# Design review of a minibinder against a cyanobacterial single-stranded DNA-binding protein

Target, a single-stranded DNA-binding protein from Cyanobacteriota: MDLNHIQLVGRVGADPEVRYFESGATKCALTLAVDKRQRHSEKPDWFNLEMWSKTAEVAASYVRKGKLIGVSGSLEIQRWQNPEDGSERSKPIIRVNRLELLSPKQDDNDSSSTDSDNNSDLDDDCPI

Starting minibinder, 70 residues: SRLLIRLLREFVKEYQKAKSKRAKARAIRELERLLRENGMSPKQIRLAYKIIRFLKKNPKSPIIVVEEDQ

Structure prediction before any mutation:
């Protein structure tokens, strides 16, 4: 019965950063642009997303810059010491436990579903 | 293990540098050979194959292999 629940819909700001740990753990980090309800507001709100394990693998494989996604998770405050001056630094992150892919292939309203599946395999072993 | 991390980082570099399917396959076989020669554990081998599977699907995606000795 935890009340720490965050649900967001937004567009991904950059291709995912994926990290593989020696322990076998997998982590994916993303940024998410969430539009304010007033569409003509100049700037979206930006959120830092962090996910692990299966969710990280799905994100790393299918999520790309500009895709529309939905996320569900909890708010965490990451804290660390700035080594330059010893001050405590912090940032909010969303620990994602559910990821919904809301864009089929592109984030625009183009309903042309023609895949340009470029199967341009170069079978030549070119030593470059 | 520092050796595992070094082998995986070198593999990612060689795989992403490779320009042909044959060169990519060669990079995979070399990693497999090095894992066997150095007696890597089943857990370490599973990590290597997780990275291999990801790179096959996402050949240009940036990957960071993290050493956990700290």
């Amino acid at each position: 019965m935890d009340l720490n629940h965050i649900q967001l819909v937004g567009r991904v700001g950059a291709d995912p950063e994926v990290r593989y740990f020696e322990s076998g753990a997998t982590k994916c980090a993303l940024t998410l642009a969430v539009d304010k309800r007033q569409r003509h507001s100049e700037k979206p709100d930006w959120f830092n997303l962090e996910m692990w394990s299966k969710t990280a693998e799905v994100a790393a494989s299918y999520v790309r810059k500009g895709k529309l996604i939905g996320v569900s998770g909890s708010l965490e405050i990451q804290r660390w010491q700035n080594p330059e001056d010893g001050s405590e630094r912090s940032k909010p992150i969303i620990r994602v436990n559910r990821l919904e892919l809301l864009s089929p292939k592109q984030d625009d309203n183009d309903s042309s579903s023609t895949d340009s599946d470029n199967n341009s395999d170069l079978d030549d072993d070119c030593p470059i | 293990s520092r050796l595992l991390i070094r082998l995986l980082r070198e593999f990612v570099k060689e795989y992403q540098k490779a320009k042909s399917k044959r060169a990519k396959a060669r990079a995979i076989r070399e990693l497999e050979r090095l894992l066997r020669e150095n007696g890597m554990s089943p857990k370490q081998i599973r990590l290597a194959y997780k990275i291999i599977r990801f790179l096959k699907k996402n050949p240009k995606s940036p990957i960071i292999v993290v050493e956990e000795d700290q």

The site centred on the target strand from Glu17 to Phe21, the turn after it, and a nearby helix bearing Glu57 and Ala60. The binder paired its own strand with that edge through the backbones of Ile64 and Val66, while its third helix lay across target Tyr20.

All structures and binding outcomes here were computer predictions, not measurements. Each mutant was made from and compared with the template, meaning the best design up to that point.

## L47Q

Binder Leu47, in the third helix, rested against target Tyr20 and Glu22. The predicted call on L47Q was far worse. The mutant could not be placed reliably on the target, probably because a polar amide was a poor substitute for hydrocarbon beside the tyrosine ring.

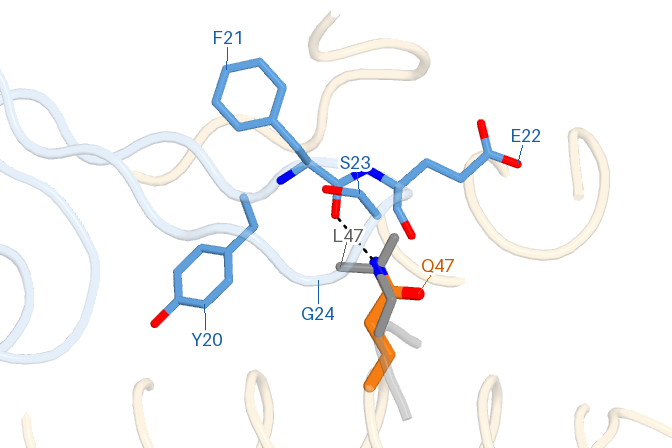
L47Q is shown near target Tyr20 through Gly24, with the old side chain gray, the new one orange and target residues blue. Dashes in these pictures mark polar contacts in a single prediction; the description keeps to bonds found in a majority of the models.

## I64M

Binder Ile64 paired its backbone with target Val18 and Tyr20 and touched Glu17 and Arg19. I64M was annotated as affinity-neutral in the prediction and was not kept. Methionine reproduced all these contacts, suggesting that the position did not require a branched side chain.

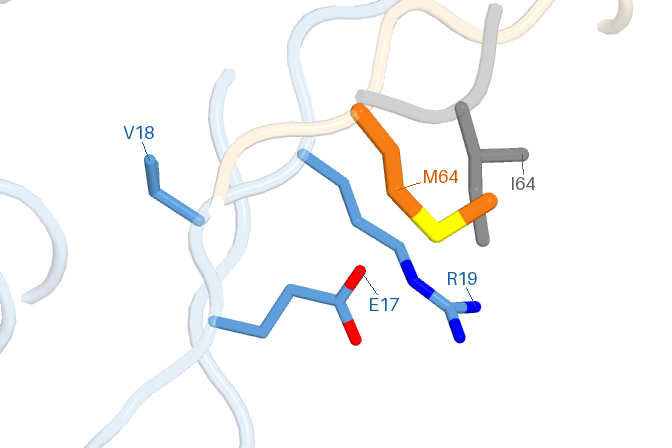
I64M is shown with target Glu17, Val18 and Arg19.

## I51W

Binder Ile51, in the third helix, leaned on target Tyr20. As modelled, I51W made the binder far less sticky toward the target. No dependable bound arrangement emerged; the bulky indole may have been too large for the space between helix and tyrosine.

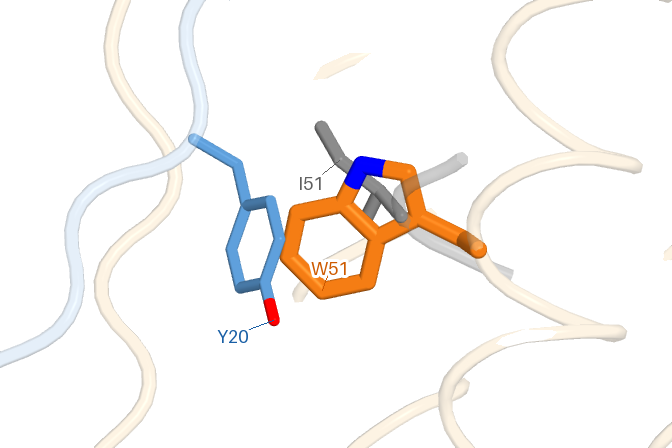
I51W is shown beside target Tyr20.

## R26H

Binder Arg26, in the second helix, had no lasting contact with the target. Against the template, the predicted outcome for R26H was a wash. Histidine also stayed out of the interface, which probably explained the indifference, and arginine was retained.

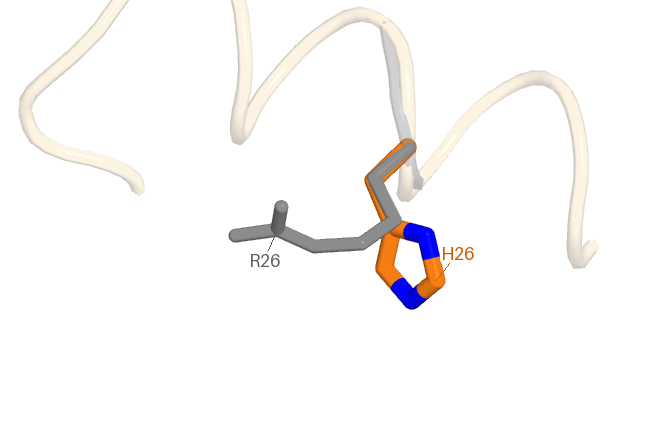
R26H is shown with the old binder overlaid on the new pose and no target residue close enough to draw.

## K19Q

Binder Lys19 sat in a loop without consistently touching the target. In terms of computed binding, K19Q was neither a gain nor a loss. Glutamine found no partner either. Binder Phe54 picked up a contact with target Glu57, to no evident benefit, and the template stood.

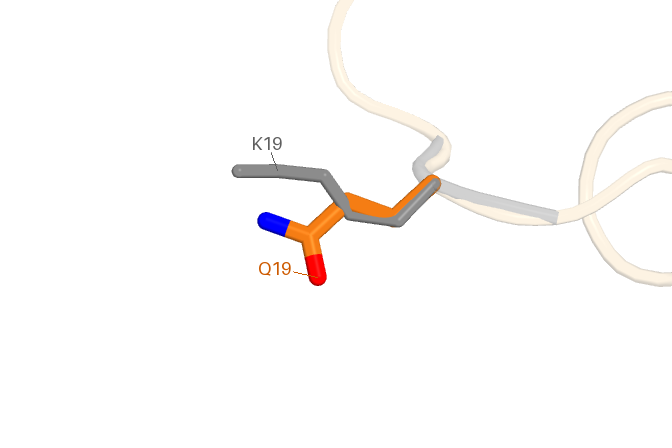
K19Q is shown with the old binder superimposed and no target residue within drawing range.

## F54E/V66E

Binder Phe54, in the third helix, covered target Val18, Tyr20 and Ala60. In the binder strand, Val66 lay against target Arg19 and Phe21, with backbone hydrogen bonds to Tyr20 and Glu22. In silico, F54E/V66E was expected to lower affinity sharply.

Binder Glu54 reached only target Ala60. Glu66 kept the backbone pairing and Phe21 contact and formed a salt bridge with target Arg19. The pose shifted, separating binder Leu47 from target Glu22 and binder Glu68 from target Phe21. Placing a charge in the hydrophobic patch at position 54 plausibly outweighed the salt bridge, but neither mutation was tested alone.

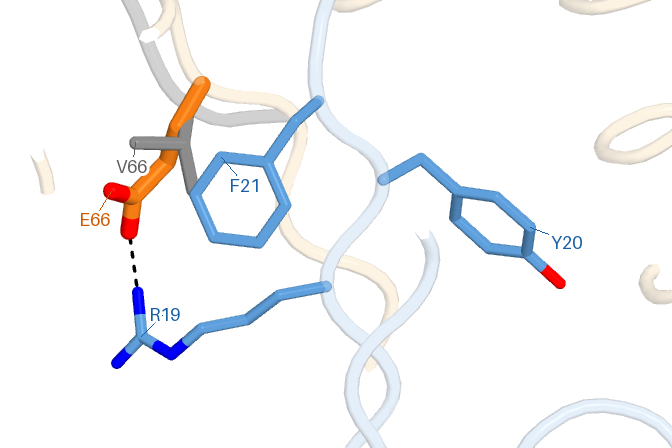
V66E is shown with target Arg19, Tyr20 and Phe21.

## F54V

This mutation shortened binder Phe54, whose ring spanned target Val18, Tyr20 and Ala60. The computed call on F54V was worse. Valine retained only Ala60, the binder shifted, and its Lys50 lost a hydrogen bond to target Thr26. Hydrophobicity alone seemed insufficient without the reach to cross the patch.

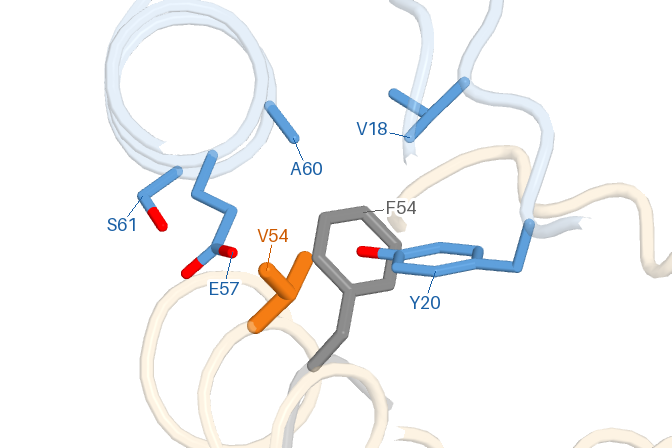
F54V is shown with target Val18, Tyr20, Glu57, Ala60 and Ser61.

## S1N/N58G

Binder Ser1 made a backbone hydrogen bond to target Glu22, and binder Asn58, in the loop after the third helix, hydrogen-bonded to target Arg64. The predicted annotation for S1N/N58G was affinity-reducing.

Asn1 merely touched target Glu22, and Gly58 had no steady partner. As the pose moved, the binder strand formed new backbone bonds to target Val18, while binder Phe54, Ile63 and Ile64 lost packing against target Val18, Tyr20 and Glu17, respectively. Either missing hydrogen bond, or glycine's flexibility, could have contributed.

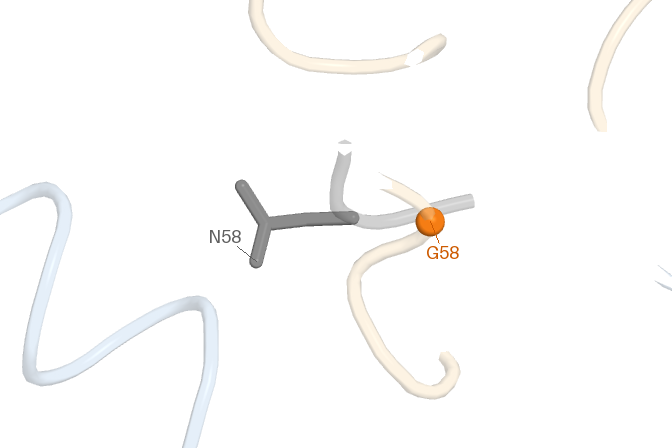
N58G is shown with the old binder overlaid and no target residue near enough to draw.

## S1F

Here binder Ser1, whose backbone bonded to target Glu22, was replaced alone. S1F left the binder far less sticky toward the target in the prediction. Phenylalanine made no persistent contact. A small polar residue may have suited the acidic neighbour better, although the lost bond did not readily explain so large a drop.

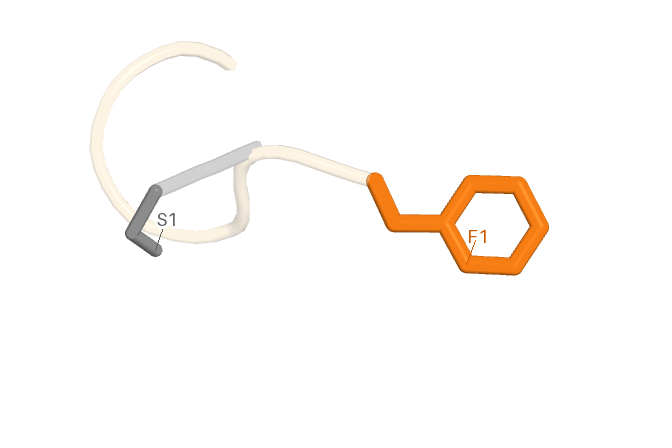
S1F is shown with the old binder superimposed and no target residue in drawing range.

## V66T

Binder Val66 touched target Arg19 and Phe21 while pairing with the backbone of Tyr20 and Glu22. With the template as the comparison, the modelled outcome for V66T was a wash. Threonine lost the Arg19 contact but preserved the rest, probably because it shares valine's strand-favoring branched shape. Valine stayed.

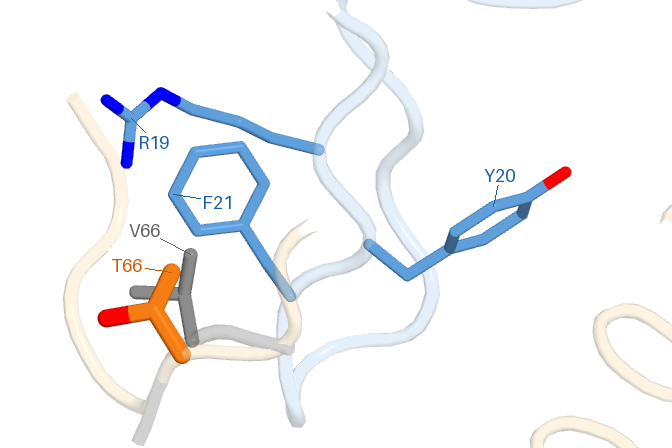
V66T is shown with target Arg19, Tyr20 and Phe21.

## L47F

Binder Leu47, which met target Tyr20 and Glu22, was exchanged for an aromatic residue. For predicted binding, L47F was a step backward from the template. The ring kept both partners and added target Phe21, but binder Lys43 and Glu68 lost packing against target Ser23 and Phe21, respectively. The extra bulk apparently gained its contact at the expense of its neighbours.

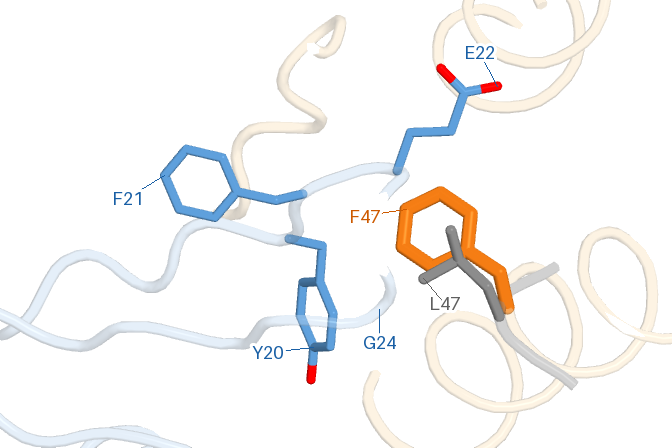
L47F is shown with target Tyr20, Phe21, Glu22 and Gly24.

## I51Q

Binder Ile51, lying against target Tyr20, was changed to glutamine. The calculation indicated that I51Q should lower affinity greatly. As with tryptophan, no trustworthy complex resulted, suggesting that this position was sensitive to polarity as well as size.

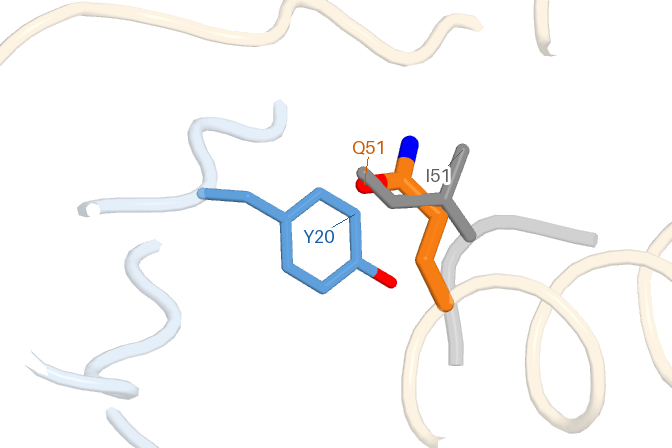
I51Q is shown beside target Tyr20.

## E68D

Glu68, in the binder's tail, touched target Phe21 and hydrogen-bonded to the side chain and backbone of Ser23. The predicted call on E68D was no difference, so glutamate remained. The shorter aspartate kept the bond to the Ser23 backbone but lay against the like-charged target Glu22. Tolerance of that exchange suggested that the tail's exact contacts mattered little.

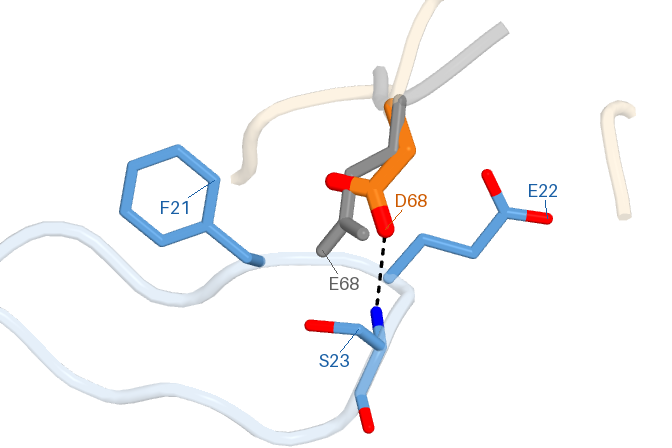
E68D is shown with target Phe21, Glu22 and Ser23.

## Y49R/F54L

Both mutations fell in the binder's third helix, where Tyr49 had no steady target contact and Phe54 met target Val18, Tyr20 and Ala60. Y49R/F54L was annotated as affinity-enhancing in the prediction and became the template.

Leu54 kept the phenylalanine's partners, while Arg49 remained unengaged. The binder resettled, bringing its Pro62 against target Pro16 and giving up the contacts of Leu47 with target Glu22 and Lys50 with target Thr26. Leucine may have offered the reach that valine lacked with less bulk than a ring, but its contribution could not be separated from that of Arg49.

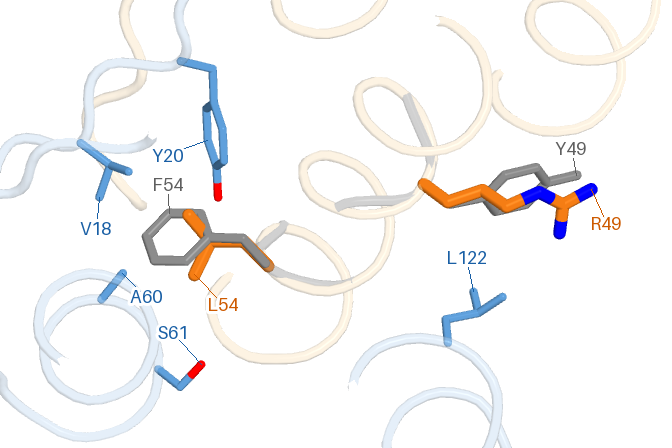
Y49R/F54L is shown with the old binder overlaid, alongside target Val18, Tyr20, Ala60, Ser61 and Leu122.

## P62K

Pro62, at the start of the binder strand, touched target Pro16 and shared a backbone hydrogen bond with Val18. P62K rendered the modelled binder stickier toward the target and was carried forward.

Lys62 paired its backbone with both target Pro16 and Val18 and lay along Glu17. In the shifted pose, binder Asn58 touched target Ser61 and bonded to the backbone of target Val63, while binder Ser61 bonded to that of target Ala60. Binder Lys57 left target Tyr62, and Val66 lost its backbone bond to target Glu22. Proline lacks a backbone NH, so supplying that donor probably helped extend the strand pairing.

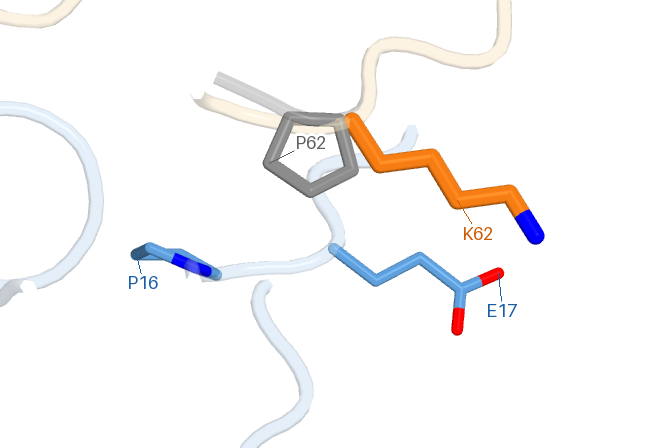
P62K is shown with the old binder superimposed, beside target Pro16 and Glu17.

## I63H

Ile63, in the binder strand, rested on target Tyr20. Relative to the new template, the predicted outcome for I63H was a heavy loss.

Histidine instead touched target Glu17 and paired its backbone with Val18. The pose changed, and binder Leu47 and Lys50 also came off target Tyr20. Gains elsewhere, including a restored bond from Lys50 to target Thr26, apparently could not offset the disrupted packing around the tyrosine.

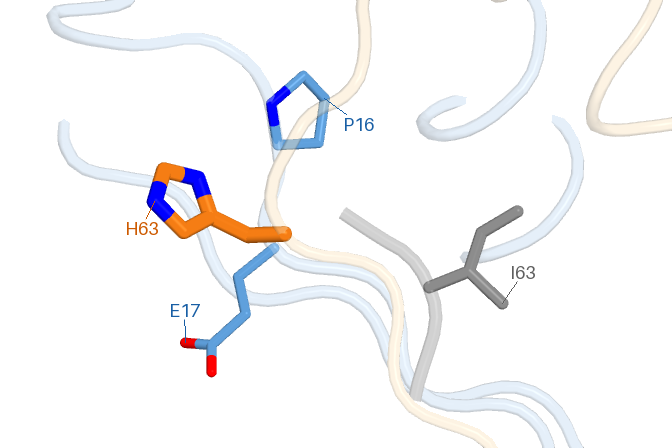
I63H is shown with the old binder overlaid, beside target Pro16 and Glu17.

## I51V

This mutation trimmed a carbon from binder Ile51, which abutted target Tyr20. In terms of expected binding, I51V was a step backward. Valine still touched the tyrosine, so the contacts did not explain the result; looser packing or valine's lower helix propensity may have been responsible.

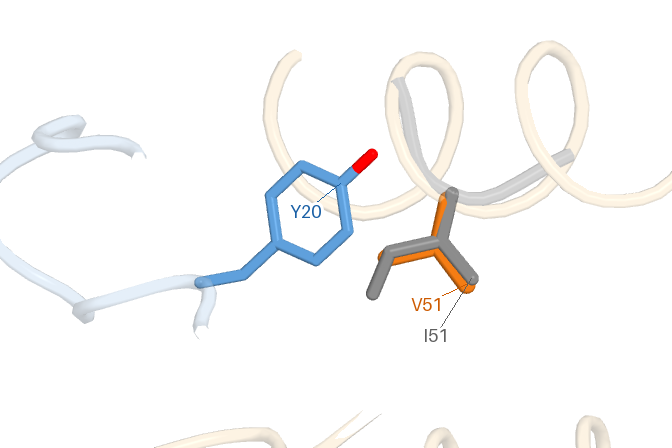
I51V is shown with the old binder superimposed, beside target Tyr20.

## E32V/K62L

Binder Glu32, in the second helix, only grazed target Cys126, Pro127 and Ile128. Binder Lys62 paired with target Pro16 and Val18 and touched Glu17. In silico, E32V/K62L was not expected to alter affinity, and it was not adopted.

Val32 settled against target Pro127, and Leu62 preserved the lysine's contacts. Binder Lys60 reached target Asp15, while binder Ser61 lost its bond to target Ala60. Unless the mutations offset each other, this suggested that position 62 depended more on its backbone than on a positive charge.

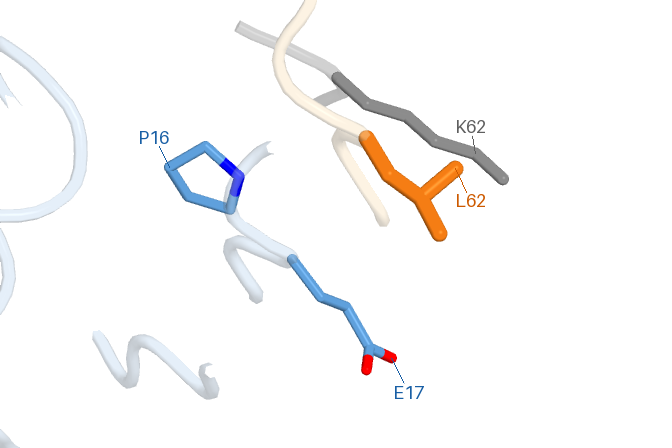
K62L is shown with target Pro16 and Glu17.

## I63V

Binder Ile63, in contact with target Tyr20, was shortened by a carbon. The predicted call on I63V was better, making this mutant the template. Valine stayed on the tyrosine, binder Lys60 met target Asp15, and binder Val66 regained its backbone bond to target Glu22. A smaller hydrophobic side chain well suited to strands may have let the paired edges sit more evenly.

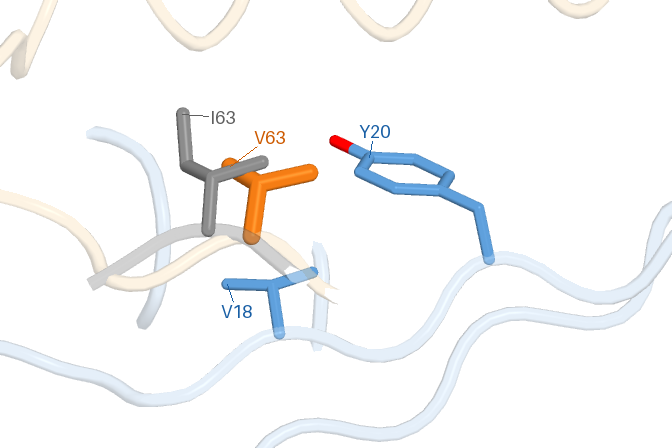
I63V is shown with target Val18 and Tyr20.

## Y49R/F54L/P62K/I63V

The best design overall carried these four mutations. It had a confidently modelled interface and was predicted to bind far better than the starting minibinder.

Final sequence: SRLLIRLLREFVKEYQKAKSKRAKARAIRELERLLRENGMSPKQIRLARKIIRLLKKNPKSKVIVVEEDQ

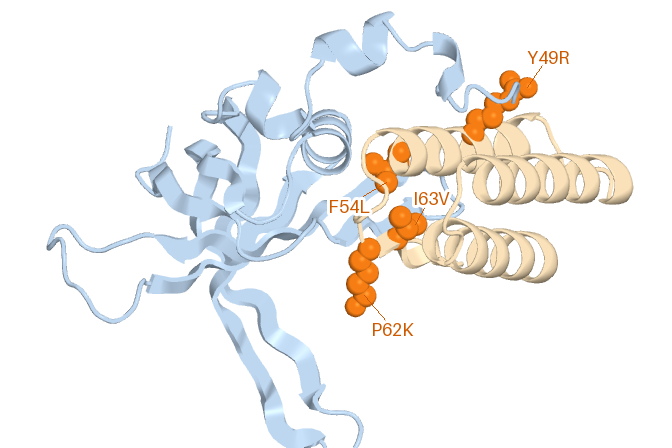
The final complex is shown with the target pale blue, the binder pale orange and the side chains of Y49R/F54L/P62K/I63V as orange spheres.

## What the target asked of a binder

The predictions favored a closely fitted aliphatic cluster around target Tyr20, built from binder Leu47, Ile51, Leu54 and Val63. Size preferences were local: trimming isoleucine to valine helped at 63 but hurt at 51. Position 54 appeared to need enough reach to span target Tyr20 and Ala60, although leucine was introduced only together with Arg49.

They also favored backbone pairing along target Pro16 to Glu22 through binder positions 62, 64 and 66, with a residue other than proline at 62. Side chains there were more forgiving, accepting methionine at 64, threonine at 66 and, alongside E32V, leucine at 62. At the rim, the best design retained polar contacts from binder Ser1, Lys43, Lys50 and Asn58, of which only Ser1 was tested alone. The mutations at binder positions 19, 26 and 68 made little difference.

The predictions argued against polar or charged residues in the cluster around target Tyr20, aromatic bulk at binder positions 1, 47 and 51, and shrinking 51 or 54 to valine. A new salt bridge or hydrogen bond did not rescue predicted binding in mutants that lost packing on that tyrosine.